Q: The target is ribosomal protein S6 from Agaricomycetes: MPLYQLLCITVHSPEYKHIKELVRQSAQHVMHAGGVVRSIDSWGTRMLPQRMRRHRQAYNYGDYWTLHFDTAPRTLRSLNGIMRQDPRVIRWSVLKLAERPEELATEGKKVMKGSNLTAEDLVDP

The starting antibody Fv, numbered sequentially along each chain, is: VH: QVQLVQSGAEVKKPGSSVKVSCKASGGTFSSSAFSWVRQAPGQGLEYLGYIIVPNGSTRYNQKFKGRVTITADKSTSTAYMELSSLRSEDTAVYYCARADADDDGGYYLEYWGQGTMVTVSS VL: DVVMTQSPLSLPVTLGQPASISCRSSQSIPPIFGIIYLYWFQQRPGQSPRRLIYKVSNRDSGVPDRFSGSGSGTDFTLKISRVEAEDVGVYYCMQDYGPSPTFGQGTKLEIK

Structure prediction before any mutation:
């Protein structure tokens, strides 16, 4: 299974409700399909580098986060479909980081070194 | 047009706290974000954190976790940065800077305050 | 954490000659929806930092056209086509791609 990075900008809400739900849903989608979630990182709420429009709404800030995961290409296509249709997603991108075993070993070590959050960290008090 | 005026220099003892103010004028405070950056004497720039005024969201550099608090007061158009448990290595000039979004991205960290010297000595 | 490494750290230049400052990141800084979060600041002696360049190559208002920025991936460059006396100061690159913004260590530009 290839290793991927999802980067997402999520509509900000009080108490971070939208990002928490979307991260959970995305991670569960990967795991329920037999994939592996390697790390979840929050970049926090940020002013966007320019105004962005999505689903007929304009946004000046959003909640940035990344998900590193291994999954099958079919599951990736369905995840992209979810991101495309969800009104809480301002922007998203998916990058394939590795596919072959030697690449997976190298890139997997880099991802684990960079991890600074878990799903539980995103549901802080 | 936009101006950021910071509070005056401070001399502090180790273990105390300092709160620096940054008063904004000539712009829309309630829709802006404010970042704090410091510079120790003869050293480079170091990011501390920011606040997004419309929703009160803050983010802090992990190096300063638990010691930095950034707030904003919409009624006075003033942002604040408080650093606690001061050490001699916290001696620095502290800057505020405004960050906004527009259609072309031209307002991010465009306006900076004059800086506030904080000296921590025993 | 994305580490930004500038070179040179000290740059003595003859008036009227070109100058080039390099900034290298510890990891690739990709475009995020067409935007590369890479910025250049100038700090003249005794002054606050001033933004020069945003999004790699866009000059700020009031910045002379002798300043230009370029780069992608891990390598970014600020160029001054003809150095003038008012260009003396320290130049910083900054990334805002990762979880926390980080600055390069600075390049001090001086006139020989």
């Amino acid at each position: 299974m290839p290793l991927y990075q999802l980067l997402c900008i999520t509509v900000h809400s009080p108490e971070y409700k939208h990002i928490k739900e979307l991260v959970r849903q995305s991670a569960q989608h990967v795991m329920h399909a037999g994939g592996v979630v390697r790390s979840i990182d929050s970049w926090g709420t940020r002013m966007l580098p320019q105004r962005m429009r999505r689903h007929r709404q304009a946004y000046n800030y959003g909640d940035y986060w990344t998900l590193h995961f291994d999954t099958a290409p079919r599951t990736l296509r369905s995840l992209n479909g979810i991101m495309r249709q969800d009104p809480r997603v301002i922007r998203w991108s998916v990058l394939k980081l590795a596919e072959r075993p030697e690449e997976l070993a190298t890139e997997g070590k880099k991802v684990m070194k960079g991890s600074n959050l878990t799903a539980e960290d995103l549901v802080d008090p | 047009q936009v101006q950021l005026v910071q509070s005056g220099a401070e001399v502090k003892k180790p273990g105390s706290s300092v709160k620096v103010s940054c008063k904004a004028s000539g712009g829309t405070f309630s829709s802006s974000a404010f970042s704090w950056v410091r510079q120790a004497p003869g050293q480079g720039l170091e990011y501390l954190g920011y606040i997004i005024v419309p929703n009160g969201s803050t983010r802090y550099n992990q190096k300063f976790k638990g010691r930095v608090t950034i707030t904003a007061d919409k009624s006075t158009s003033t942002a604040y940065m408080e650093l606690s448990s001061l050490r001699s290595e916290d001696t620095a000039v502290y800057y505020c800077a405004r960050a906004d979004a527009d259609d072309d991205g031209g307002y991010y960290l465009e306006y900076w305050g004059q800086g506030t010297m904080v000296t921590v000595s025993s | 954490d994305v580490v930004m490494t500038q070179s040179p750290l000290s740059l003595p230049v003859t008036l009227g000659q070109p100058a080039s400052i390099s900034c290298r990141s510890s990891q690739s800084i990709p475009p995020i929806f067409g935007i590369i979060y890479l910025y250049w600041f100038q700090q003249r002696p005794g002054q606050s930092p001033r933004r020069l360049i945003y999004k790699v190559s866009n000059r700020d208002s009031g910045v002379p056209d002798r300043f230009s920025g370029s780069g992608s991936g891990t390598d970014f460059t600020l160029k001054i086509s003809r150095v003038e006396a008012e260009d003396v100061g320290v130049y910083y690159c900054m990334q805002d791609y990762g979880p926390s913004p980080t600055f390069g260590q600075g390049t001090k530009l001086e006139i020989k």

A: All structures and binding effects here are computed, not measured.

Q: What does VH G105→I do?

A: The glycine only grazes target P49 and Q50. The variant is expected to bind about as well as the start, which remains the parent. Isoleucine finds no lasting contact, so its bulk probably goes unused.

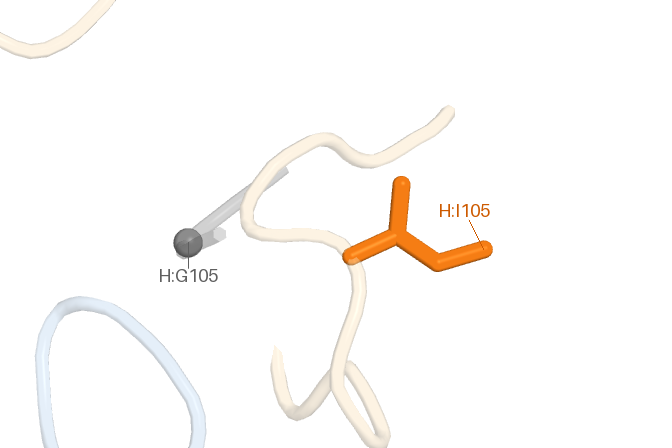
VH G105→I, with the old binder overlaid on the new pose, the old residue gray, the new orange, and no target residue (blue in close-ups) near enough to draw. In every panel, a dashed line is a polar contact in that particular model; only those that persist from model to model count as bonds in the text.

Q: What about VH N55→V + VL I32→L?

A: The asparagine rests against target H12 and Y61, the isoleucine against target L7. This variant is expected to be a stronger binder and becomes the parent. Both positions keep their partners, while the leucine adds target W43 and VL F33 reaches target L7. Better hydrophobic packing may explain the gain, but neither substitution can be credited alone.

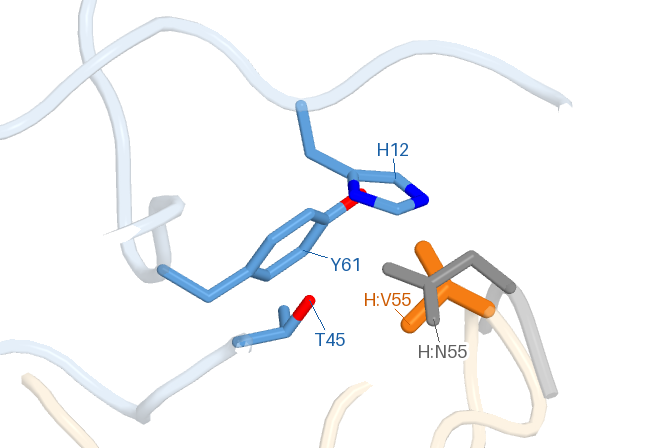
VH N55→V with target H12, T45 and Y61.

Q: And VH A33→I + VH G105→L?

A: The alanine touches target M47, and the glycine skims target P49 and Q50. Predicted binding is about the same, so the parent stays. Isoleucine keeps M47, while leucine has no stable partner. The pose shifts, and gains elsewhere may offset lost packing on target R46 and Y61.

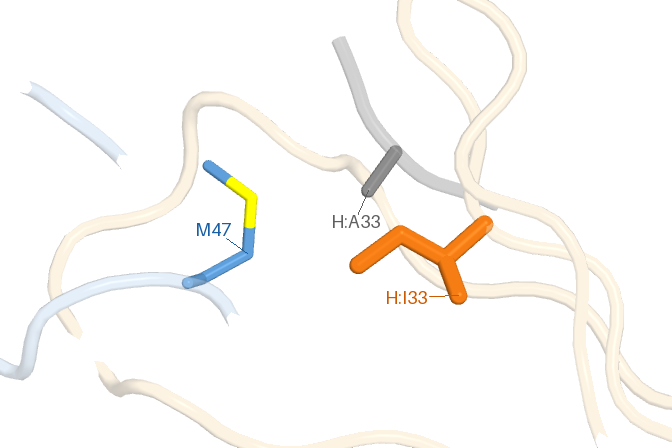
VH A33→I with target M47.

Q: How does VL Y37→L fare?

A: The tyrosine lies against target P49 and hydrogen-bonds to target Y64. A stronger binder is expected, and the substitution is carried forward. Leucine only brushes target R46 and P49, while VH Y50 and VH R59 gain packing along target W43 to T45. Its own contacts don't explain the gain; perhaps a smaller side chain lets the interface settle.

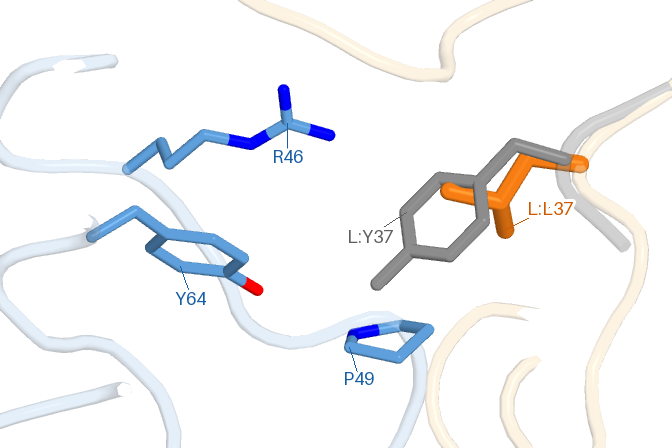
VL Y37→L with target R46, P49 and Y64.

Q: What happens with VH P54→A?

A: In this parent, the proline scarcely reaches target Y61. Expected binding is similar, and proline stays. Alanine makes no consistent contact, but there was probably little to lose.

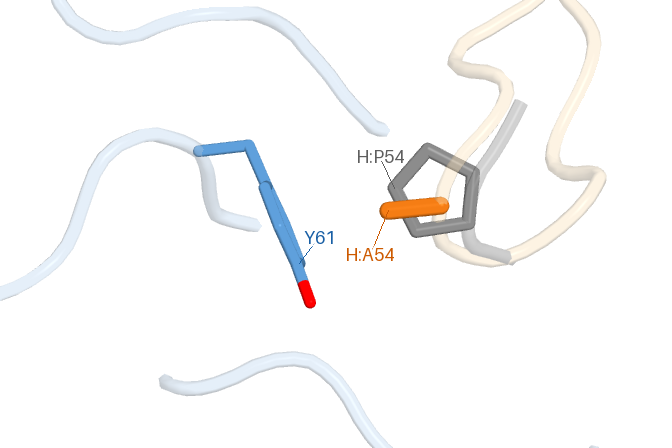
VH P54→A with target Y61.

Q: And VL Y97→G + VL P99→G?

A: Both original residues sit against target W43. The variant is expected to be a comparable binder and is not adopted. Neither glycine holds W43, but VL L32 regains contact with it, which may compensate.

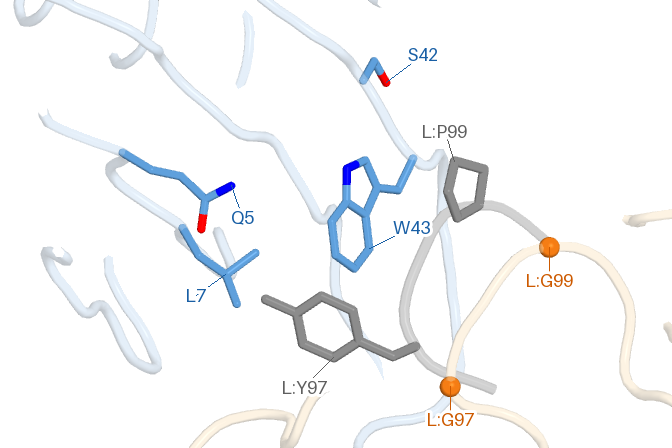
VL Y97→G + VL P99→G with target Q5, L7, S42 and W43.

Q: What does VL I35→V do?

A: The isoleucine covers target P49 and Q50. Predicted binding holds level, leaving the parent in place. Valine retains only P49, suggesting that the Q50 contact adds little.

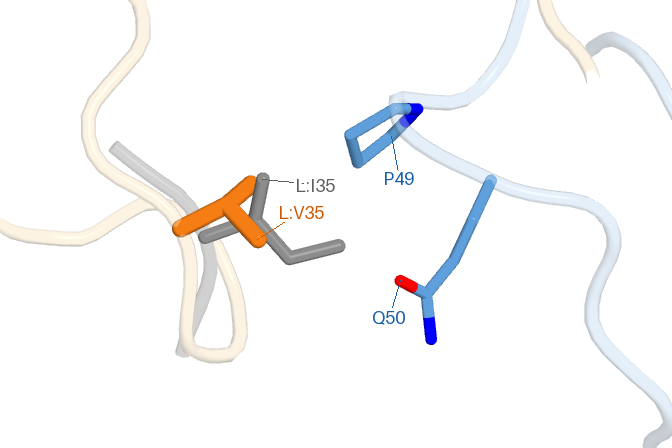
VL I35→V with target P49 and Q50.

Q: What about VL D96→A?

A: The aspartate forms a salt bridge and a backbone hydrogen bond with target R46. The variant is expected to be a stronger binder and takes over as parent. Alanine hardly reaches R46; VH R59 now lies against that arginine, VH P54 regains target Y61, and VH Y50 loses contacts. These changes don't readily explain the gain. One possibility is that the salt bridge fails to repay the cost of stripping water from the aspartate.

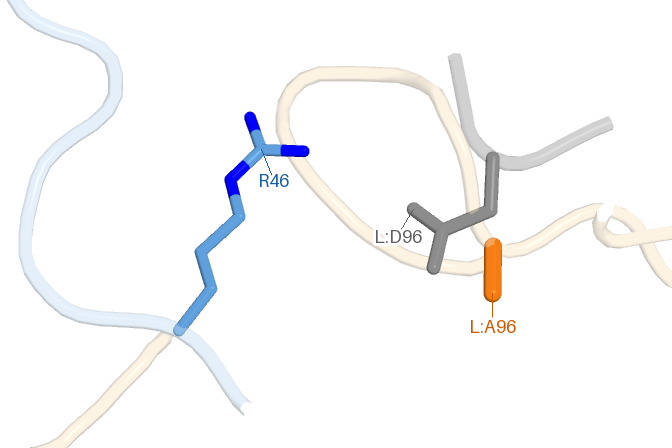
VL D96→A with target R46.

Q: How does VH R59→W fare?

A: The arginine leans on target R46, bringing two positive charges close. The variant is expected to be a weaker binder, so arginine stays. Tryptophan finds no lasting partner, and VH Y107 loses contacts with target R51 and N60. Lost packing may outweigh any relief from charge repulsion.

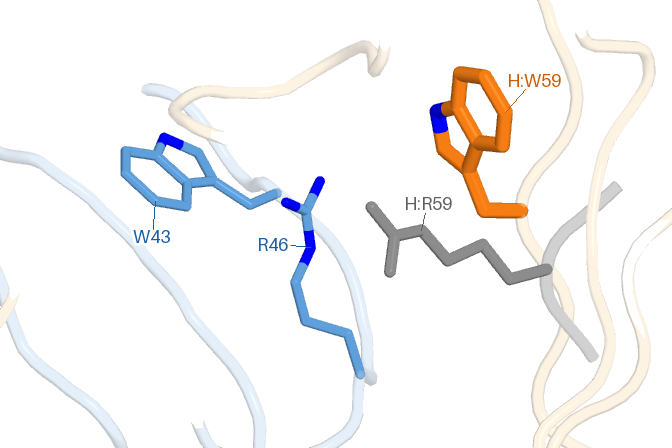
VH R59→W with target W43 and R46.

Q: And VL P99→Q?

A: The proline now just grazes target R46. No real change in binding is expected, and the parent stands. Glutamine makes the same glancing contact, so the position seems peripheral.

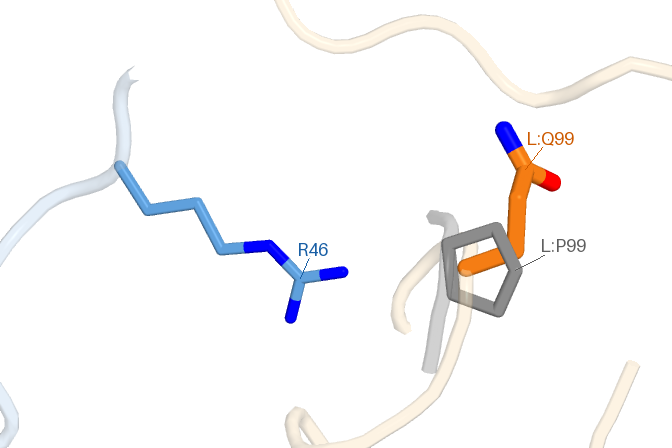
VL P99→Q with target R46.

Q: What happens with VH Y107→I + VL Y97→L?

A: VH Y107 spans target M47 through R51 and N60, hydrogen-bonding to N60 and the R51 backbone. VL Y97 touches target W43 and makes a backbone hydrogen bond to target R46. A weaker binder is expected, and the pair is dropped. Isoleucine keeps only the packing on M47, L48 and P49; leucine keeps the backbone bond but loses W43, as does VL L32. Either substitution, or both, could be responsible.

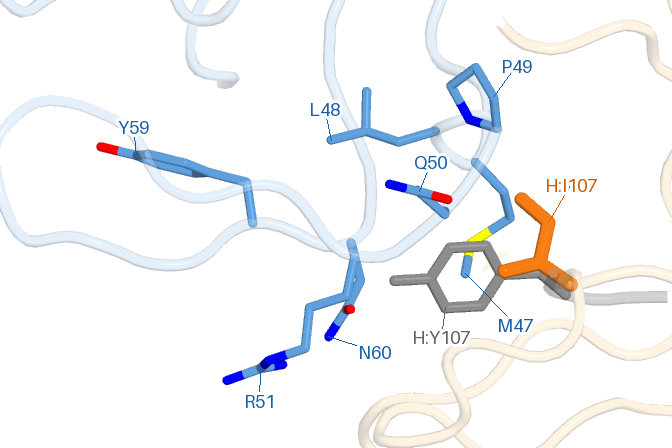
VH Y107→I with target M47 through R51, Y59 and N60.

Q: What about VH A101→L?

A: The alanine lightly touches target R51 and N60. Predicted affinity is about equal, so alanine stays. Leucine settles against target M47 and N60 and adds a backbone hydrogen bond to N60. Packing lost elsewhere, on target T45 and W43, may cancel the benefit.

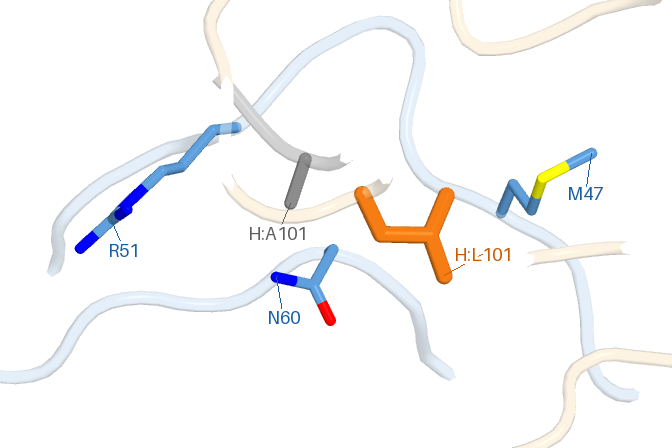
VH A101→L with target M47, R51 and N60.

Q: And VH Y107→T?

A: The tyrosine again lies across target M47 through R51 and N60. This variant is expected to bind much like the parent, which is retained. Threonine touches M47 and hydrogen-bonds to the backbone of target L48 and P49. Its hydroxyl may replace lost polar contacts as isoleucine cannot, though the isoleucine variant also carries a second substitution.

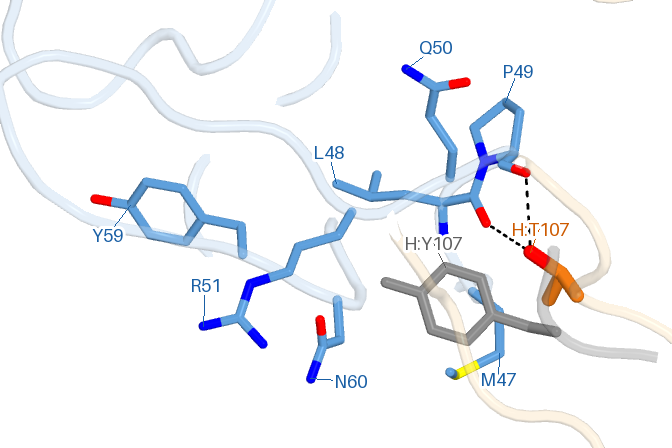
VH Y107→T with target M47 through R51, Y59 and N60.

Q: What does VL L32→K do?

A: The leucine rests on target W43. The variant is expected to be a much weaker binder and is set aside. Lysine holds no steady contact, the pose shifts, and VH Y107 loses part of its grip on the target loop. A charged group probably suits this hydrophobic surface poorly.

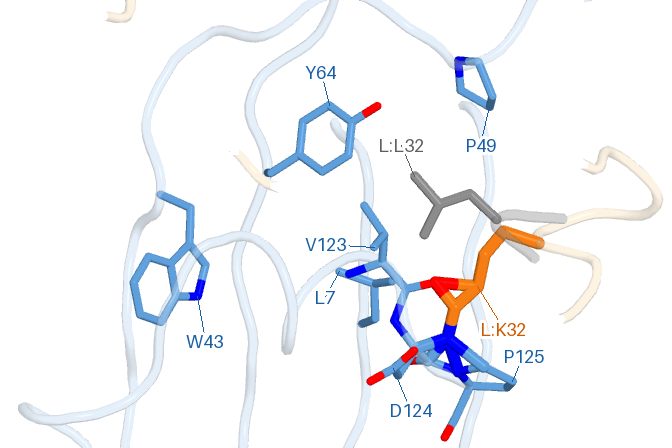
VL L32→K with target residues including L7, W43, P49 and Y64.

Q: How does VH S31→D fare?

A: The serine skims target N60. Expected binding is essentially unchanged, and serine stays. Aspartate only brushes target M47 and N60, probably too loosely for its charge to matter.

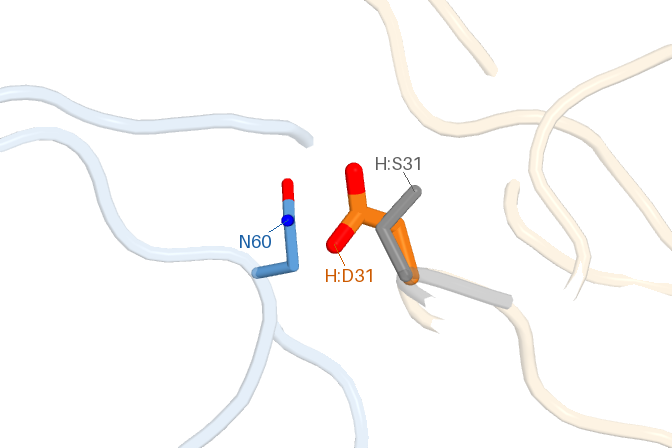
VH S31→D with target N60.

Q: What about VL L37→W?

A: In this parent, the leucine sits against target P49. A far weaker binder is expected, so leucine is kept. Tryptophan still touches P49, while VL L32 loses target W43. That alone hardly explains so large a drop, but with leucine also outranking tyrosine, the site may be too tight for an aromatic ring.

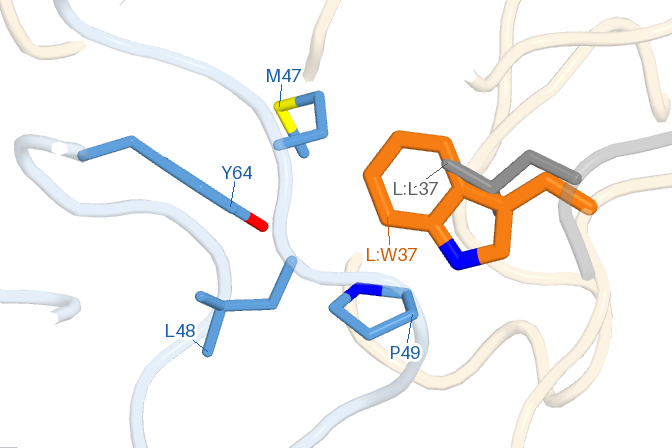
VL L37→W with target M47, L48, P49 and Y64.

Q: And VL F33→H?

A: The phenylalanine lies across target strand residues L7, I9, R91, W92 and S93. This variant is expected to be a much weaker binder, and the parent stays. Histidine keeps R91 and W92 and hydrogen-bonds to the W92 backbone, but loses L7, I9 and S93. The new bond apparently cannot replace the broader packing of a nonpolar ring.

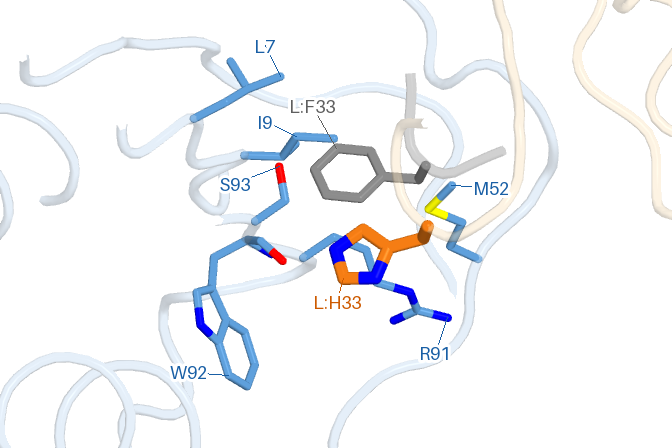
VL F33→H with target L7, I9, M52, R91, W92 and S93.

Q: Which design ranks best overall?

A: The one carrying VH N55→V + VL I32→L + VL Y37→L + VL D96→A, which is expected to be a much stronger binder than the start and has a confidently modelled interface. Its sequence is: VH: QVQLVQSGAEVKKPGSSVKVSCKASGGTFSSSAFSWVRQAPGQGLEYLGYIIVPVGSTRYNQKFKGRVTITADKSTSTAYMELSSLRSEDTAVYYCARADADDDGGYYLEYWGQGTMVTVSS VL: DVVMTQSPLSLPVTLGQPASISCRSSQSIPPLFGIILLYWFQQRPGQSPRRLIYKVSNRDSGVPDRFSGSGSGTDFTLKISRVEAEDVGVYYCMQAYGPSPTFGQGTKLEIK

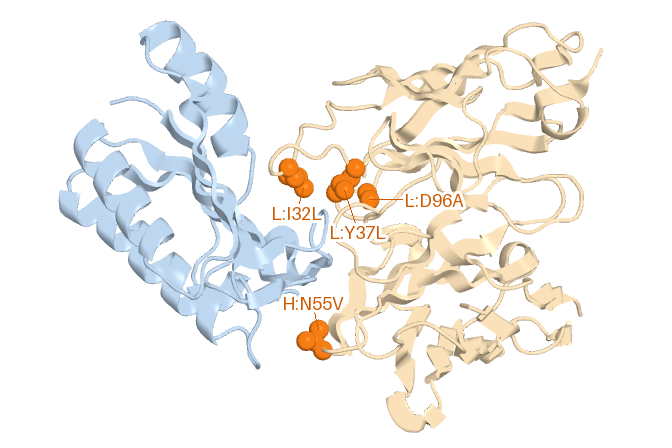
The final complex, with the target pale blue, the binder pale orange and side chains that differ from the start as orange spheres.

Q: What does this target want from a binder?

A: The predictions favor nonpolar side chains against the target's strands: VL F33 over L7, I9 and R91 to S93, and VL L32 on W43. VH I52 covers target T45 to M47 and Y61, with VH V55 nearby on target H12 and Y61. Beside target P49, they favor leucine over an aromatic ring at VL 37.

Along the target's L48 to R51 loop, VH 107 appears to suit a side chain that both packs and hydrogen-bonds, either tyrosine or threonine, while VH D103 supplies a salt bridge to target R51. Target R46 is held by backbone hydrogen bonds from VL Y97 and VL G98. Near it, the predictions prefer alanine to aspartate at VL 96 and arginine to tryptophan at VH 59, so charge matching alone is a poor guide.

They weigh most heavily against lysine at VL 32, histidine at VL 33 and tryptophan at VL 37, and show no benefit from extra bulk at VH 101 or VH 105.